# Nanobody swaps at a site on pyridoxine/pyridoxamine 5'-phosphate oxidase

A loop tryptophan stands out among the many charged and polar residues of this site on pyridoxine/pyridoxamine 5'-phosphate oxidase from Actinomycetes. The binder is a nanobody, numbered sequentially along its chain. All structures and binding outcomes are computed, and none has been tested experimentally.

Target sequence: MGVELSEAVRALIDGRNYAALATINADGGPQTSAMWVGRDGDDLLFSTVAGRSKERNMRRDPRVSVTIMDREDPERYTEIRGRASITPDPERSLDNELSHKYDGRDAGPDAPGAERVIVRVVAERVTGHVR

Starting nanobody: QVQLQESGGGLVQAGGSLRLTCALSERFNPLYNLGWFRQPPGKEREFVASLLWAFGSTHYTDSVKGRFTISRDNAENTLYLQMNSLKTEDTAVYYCAAGESGDPSDPEDYDYWGQGTQVTVSS

In silico complex, binder last:
């Protein structure tokens, strides 16, 4: 069961702000990477490829933390803690949507054999300066 | 079709220098890591250096720190590896690679790979 996001948090996600996505490595240490982010209702969406270290991390341990800072005023930030689930994106619909949002065009082709996936994060706790 | 093509390998004496070039056929989004990996004779492919395209942040394996420099040329869409003070243990096939932002030292986080260029360091 996820929590509702405020208008202000939704605006941070909807803007062209980059997300820092933290996942848990097999040894329990964190891994953080910069990502494009989208939204479906109050869920966060990320596009990645099956087999990546972050994707393997989230399949093993779905706990994640996502920080989004306003590009113009980085002290306006939110941290969203939640759980990830992963589903296939064979049509690359999210990949293209995010590419349009951030880069103004459809995503380029994936490498041969790549399996694009959607990471859905259901928010469990919101912290930071924007809540 | 994204393609990466290495060049600049060859035979060099220990203590010498080489510069490897990786030509990229397309621009990647700014959150891609670009990297160099190498495969020594009879060994597994290993991480050498990486560069995050957007910010120019670099990361090096310990054995090459201070000797190797990764860099880029945005206008030519090219990645470089300057290799100085070469040692015989640097002998390997060198590969350039590109992938979305993740663990820059993990080859599984790279989607595109070049064909490789041989570097041989003689004593």
């Amino acid at each position: 069961m996820g929590v509702e996001l405020s208008e202000a948090v939704r605006a941070l996600i909807d803007g062209r702000n980059y997300a820092a996505l933290a996942t848990i490595n097999a040894d329990g240490g964190p891994q953080t990477s910069a990502m494009w982010v989208g939204r479906d209702g109050d869920d966060l969406l990320f596009s990645t490829v099956a087999g990546r270290s972050k994707e393997r991390n989230m399949r093993r341990d779905p706990r994640v933390s996502v920080t989004i800072m306003d590009r113009e005023d980085p002290e306006r930030y939110t941290e969203i803690r939640g759980r990830a689930s992963i589903t296939p994106d064979p049509e690359r619909s999210l990949d293209n949507e995010l590419s349009h949002k951030y880069d103004g065009r459809d995503a380029g082709p994936d490498a041969p054999g790549a399996e694009r996936v959607i990471v859905r994060v259901v928010a469990e706790r919101v912290t930071g300066h924007v809540r | 079709q994204v393609q990466l093509q290495e060049s600049g390998g060859g035979l060099v004496q220990a203590g010498g220098s080489l510069r490897l070039t990786c030509a990229l056929s397309e621009r990647f989004n700014p959150l891609y890591n670009l990297g160099w990996f190498r495969q020594p004779p009879g060994k597994e492919r290993e991480f050498v250096a990486s560069l995050l395209w957007a910010f120019g942040s670099t990361h090096y394996t310990d054995s090459v720190k201070g000797r190797f420099t990764i860099s880029r040329d945005n206008a030519e869409n090219t990645l470089y590896l300057q290799m100085n003070s070469l040692k015989t243990e640097d002998t390997a096939v060198y590969y350039c690679a590109a992938g979305e932002s993740g663990d820059p030292s993990d080859p599984e986080d790279y989607d595109y790979w070049g064909q490789g260029t041989q570097v041989t360091v003689s004593s």

## D109→S

Binder D109, in CDR3, has no assignable contacts because the starting design cannot be placed reliably on the target. The candidate scores below the start and is dropped. Its placement is also uncertain, leaving the loss unexplained.

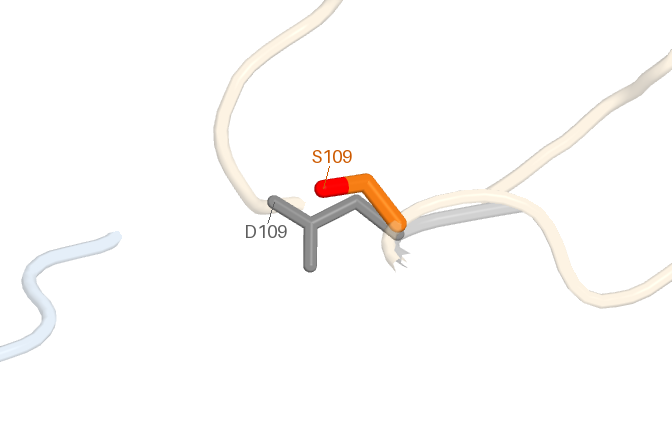
D109→S with the old binder overlaid on the new pose, the old side chain gray and the new orange; target residues, blue in close-ups, are too distant to appear. Only one of the repeated predictions is pictured each time, with dashes for its possible hydrogen bonds; the text follows the consensus of the predictions, so the two can differ.

## L31→F + S101→V

These swaps enlarge L31 in CDR1 and remove the hydroxyl of S101 in CDR3, neither of which has defined contacts. The pair is predicted to impair binding and is discarded. No dependable pose emerges to suggest why.

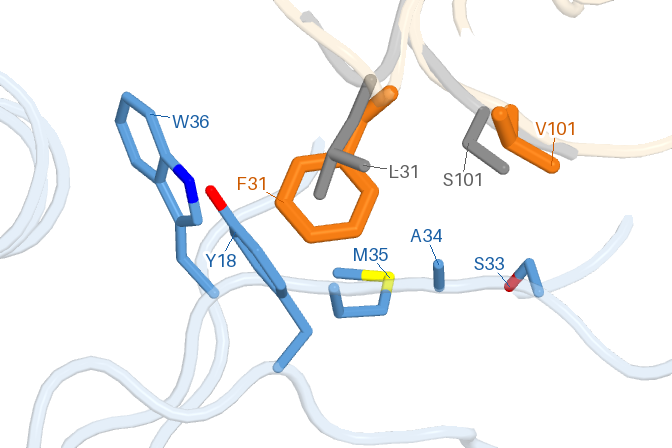
L31→F + S101→V beside target Y18, S33, A34, M35 and W36.

## Y112→F

CDR3 residue Y112, likewise without defined contacts, loses its hydroxyl. This swap is predicted to be beneficial, and the candidate becomes the working design. The nanobody now adopts a credible pose, with F112 against target D110 and A111. A less polar ring may fit this loop more comfortably.

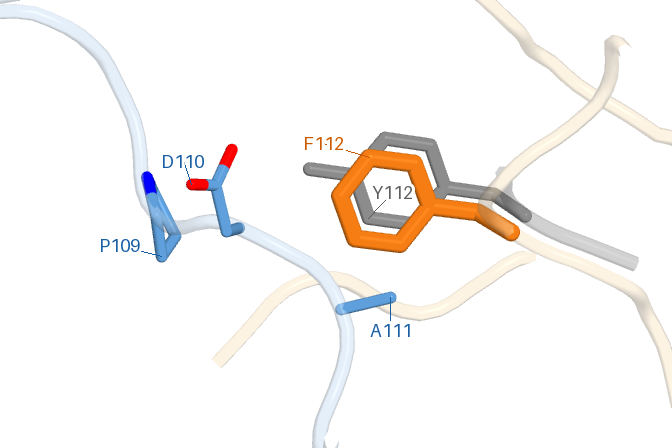
Y112→F beside target P109, D110 and A111.

## L31→S + D109→A

Binder L31 nestles against target Y18, A34, M35 and W36, while binder D109 contacts target R52 and hydrogen-bonds to S53. The candidate scores far below the working design and is rejected. The pose becomes unreliable, plausibly because a hydrophobic contact and a polar anchor disappear together, although their effects cannot be separated.

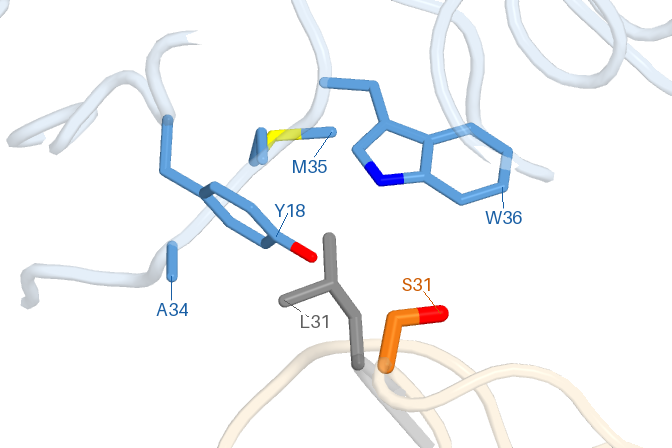
L31→S overlaid on the earlier pose, with target Y18, A34, M35 and W36.

## S101→L

Binder S101 hydrogen-bonds to the backbone of target A34, and its own backbone bonds to target K54. Leucine is expected to reduce affinity sharply here, so serine stays. The candidate has no trustworthy pose. Leucine cannot replace the hydroxyl's bond, which may matter in this particular sequence background.

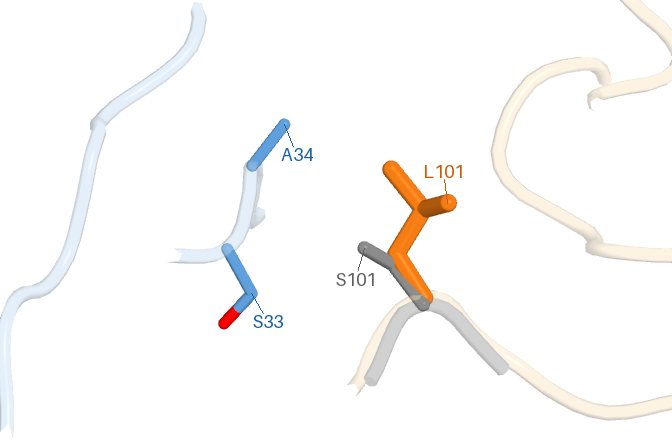
S101→L beside target S33 and A34.

## D111→G

Binder D111, in CDR3, forms a salt bridge with target R52. Glycine is predicted to improve binding greatly and enters the working design.

G111 only grazes target R52 and A111. Other contacts also vanish: binder R27's backbone bond to target R105, binder L31's packing against target W36, and binder E100's salt bridge with target R52. These losses do not explain the gain, but glycine may let CDR3 adopt a less strained shape.

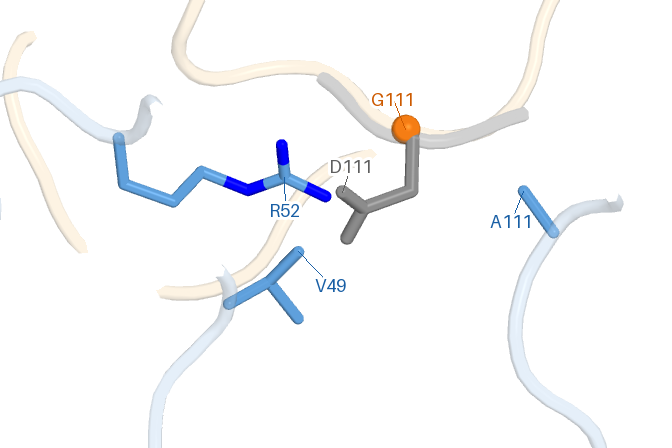
D111→G beside target V49, R52 and A111.

## W53→G + G111→D

Binder W53, in CDR2, makes no consistent target contact, and G111 lightly brushes target R52 and A111. Together the swaps score below the working design, and neither is kept. Binder G53 remains unengaged, D111 regains its bridge to target R52, and binder L31 again meets target W36. The decline agrees with a preference for glycine at 111, though removing the tryptophan could contribute.

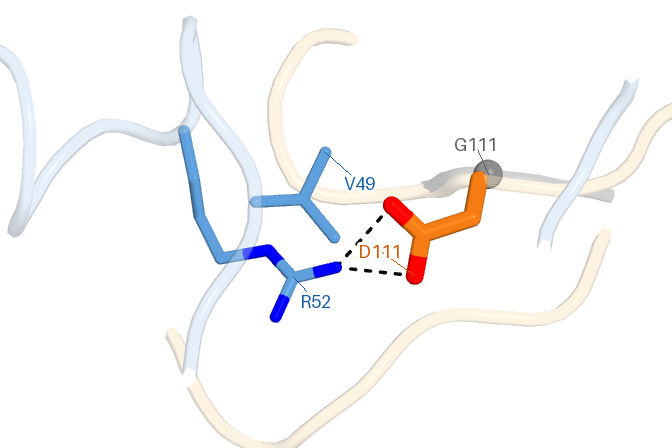
G111→D beside target V49 and R52.

## E26→H + S101→L

CDR1 residue E26 has no lasting target contact, whereas binder S101 bonds to target A34 and K54. The pair is expected to enhance affinity, and both swaps are carried forward.

Binder H26 skims target G108 and P109. L101 keeps the backbone bond to target K54 but loses the bond to A34. Since the same leucine scores poorly in the earlier background, its effect apparently depends on context. Either H26 or G111 may compensate, and neither new swap can be credited alone.

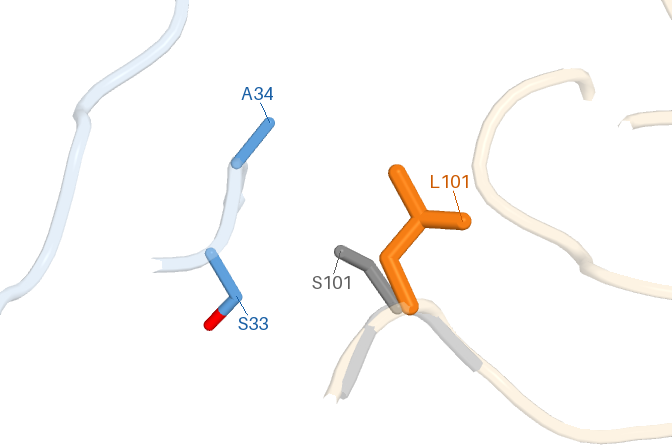
S101→L, made together with E26→H, beside target S33 and A34.

## N29→Y + L101→Q

CDR1 residue N29 rests against target W36, and the backbone of binder L101 bonds to target K54. This combination is predicted to be strongly deleterious and is set aside. Both replacements preserve those contacts, and binder D109 gains packing against target R52, so the contacts offer no clear cause.

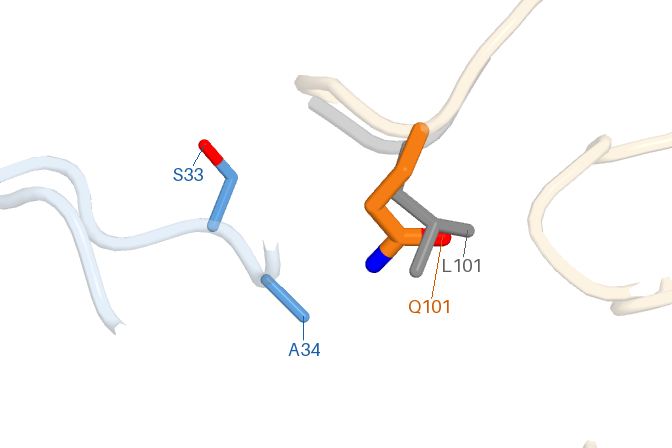
L101→Q beside target S33 and A34.

## D103→N + Y110→W

In CDR3, D103 makes marginal contact with target Q31 and S53, as Y110 does with target R52. The candidate scores far below the working design, which stands. Binder N103 retains its light contacts, W110 has no steady partner, and D109 gains packing against target R52. Lost charge near a basic patch or extra bulk within CDR3 could be responsible.

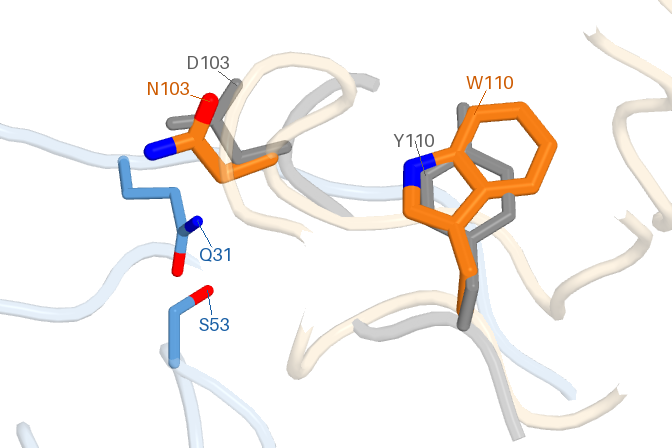
D103→N + Y110→W with target Q31 and S53.

## G111→W

The largest side chain replaces binder G111, which just reaches target R52 and A111. The swap is predicted to impair binding severely and is not adopted. The nanobody can no longer be placed with confidence, suggesting that this position needs compactness or glycine's backbone freedom.

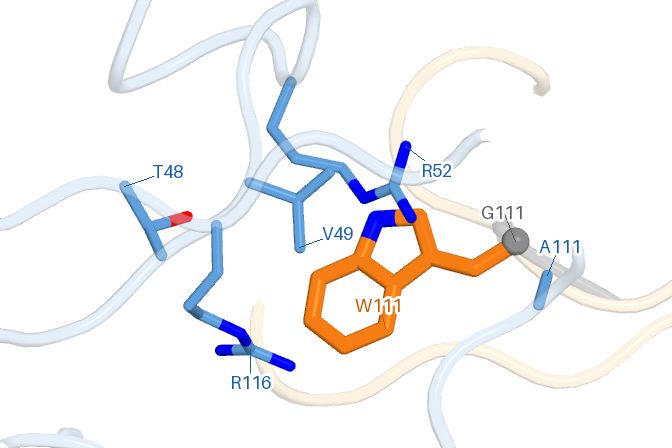
G111→W overlaid on the earlier pose, with target T48, V49, R52, A111 and R116.

## E100→S

CDR3 residue E100 forms a salt bridge with target R116 but also lies near the like-charged target D95. With serine, predicted affinity falls steeply, so glutamate is retained. The candidate lacks a reliable pose, and the bridge probably outweighs any repulsion from the nearby aspartate.

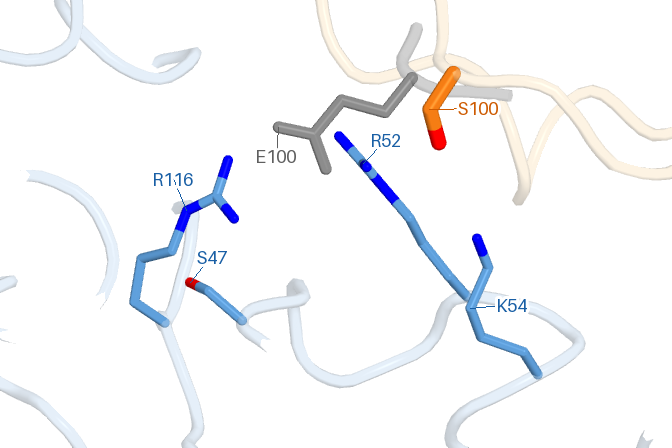
E100→S among target S47, R52, K54 and R116.

## D109→H

Binder D109 lies against target S53 and hydrogen-bonds to both its backbone and its side chain. Histidine scores far below the working design and is rejected. The pose becomes uncertain, likely because an imidazole ring cannot reproduce the bonding geometry of a compact carboxylate.

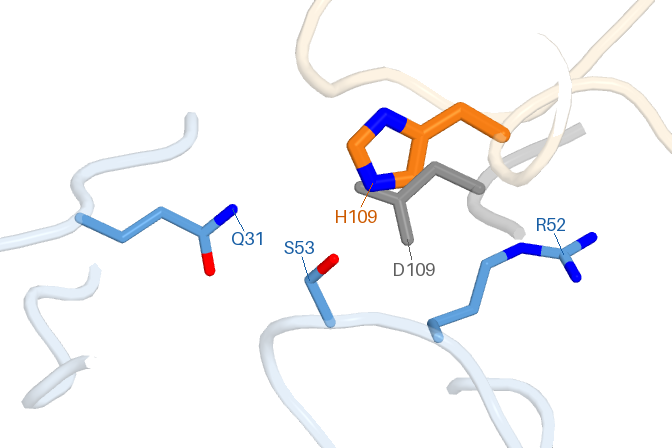
D109→H beside target Q31, R52 and S53.

## P30→D + E108→S

P30 in CDR1 grazes target Y18, while E108 in CDR3 bonds through its backbone to target R52. Predicted to improve binding, this pair joins the working design. Binder D30 still only brushes target Y18. S108 keeps the backbone bond and adds a hydrogen bond to target R56. That bond is a plausible source of the gain, but replacing proline could also help CDR1.

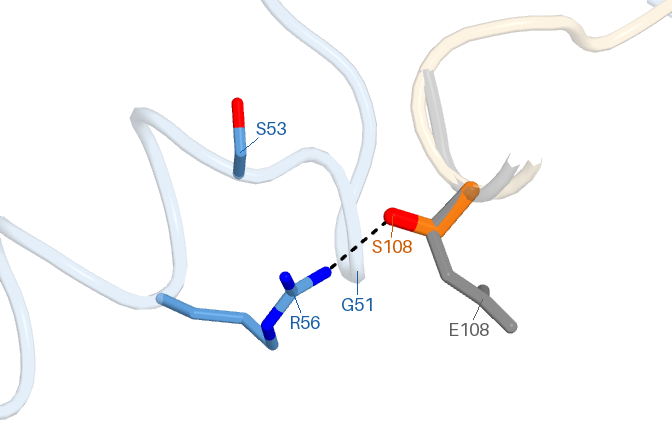
E108→S beside target G51, S53 and R56.

## L31→F + D109→L

Binder L31 sits against target Y18, A34, M35 and W36, and binder D109 holds target S53. The swaps are expected to reduce affinity greatly, and both are discarded. No convincing pose remains. Leucine cannot make aspartate's side-chain hydrogen bonds, and phenylalanine may crowd the hydrophobic patch.

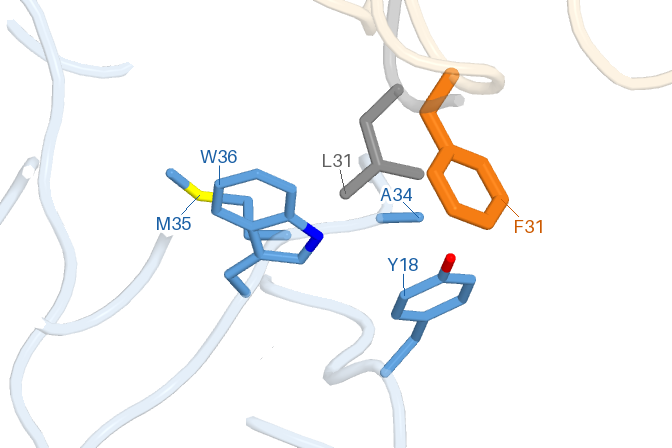
L31→F overlaid on the earlier pose, with target Y18, A34, M35 and W36.

## G111→N

Binder G111, in slight contact with target R52 and A111, acquires a neutral amide. The candidate scores below the working design, so glycine remains.

N111 skims target V49, R52 and A111. Target R52 gains backbone bonds from binder E100 and L101 and a salt bridge with E100, but loses its bond to the backbone of binder S108. A side chain at 111 may push CDR3 into a less favorable arrangement despite the added contacts.

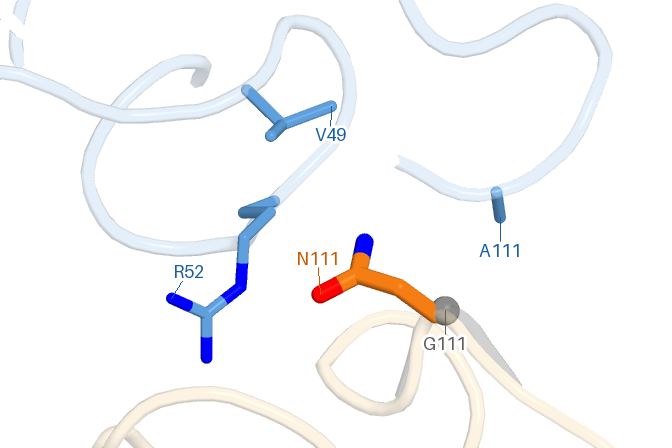
G111→N beside target V49, R52 and A111.

## E26→H + P30→D + S101→L + E108→S + D111→G + Y112→F

The best design overall carries these swaps. It scores far above the start, and its interface is predicted with confidence.

Final nanobody: QVQLQESGGGLVQAGGSLRLTCALSHRFNDLYNLGWFRQPPGKEREFVASLLWAFGSTHYTDSVKGRFTISRDNAENTLYLQMNSLKTEDTAVYYCAAGELGDPSDPSDYGFWGQGTQVTVSS

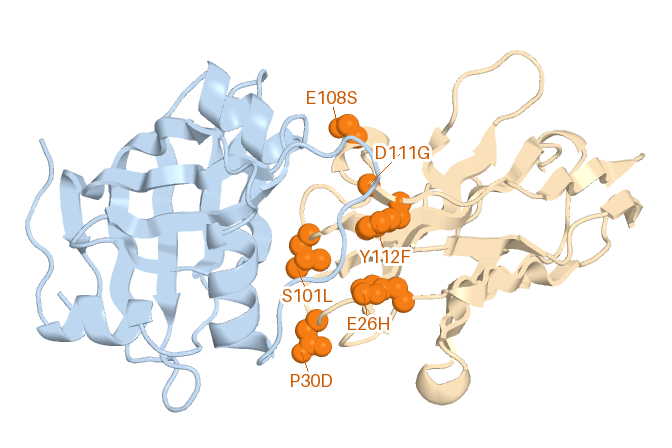
The final complex, with the target pale blue, the binder pale orange and side chains that differ from the start as orange spheres.

## What the target wants from a binder

The predictions favor an acidic, hydrogen-bonding CDR3 facing the target's basic residues. Binder E100 and D106 form salt bridges with target R116 and R56, respectively, while binder D109 grips target S53. Single swaps support keeping the carboxylates at 100 and 109, whereas D106 is untested. Binder S108 adds bonds to target R52 and R56. Position 101 reaches target K54 through its backbone, and its preferred side chain appears to depend on context.

Around this polar center, the models favor leucine at binder position 31 against target Y18, A34, M35 and W36, and phenylalanine at 112 against target D110 and A111. Binder N29 also rests on target W36, and framework V2 on target P109.

At binder position 111, glycine is favored over aspartate, asparagine and especially tryptophan, even when a side chain brings an extra salt bridge to the interface. The predictions argue against bulk there and against replacing E100 or D109. Swaps at binder positions 29, 31, 103 and 110 also warrant caution, although that evidence comes only from paired changes.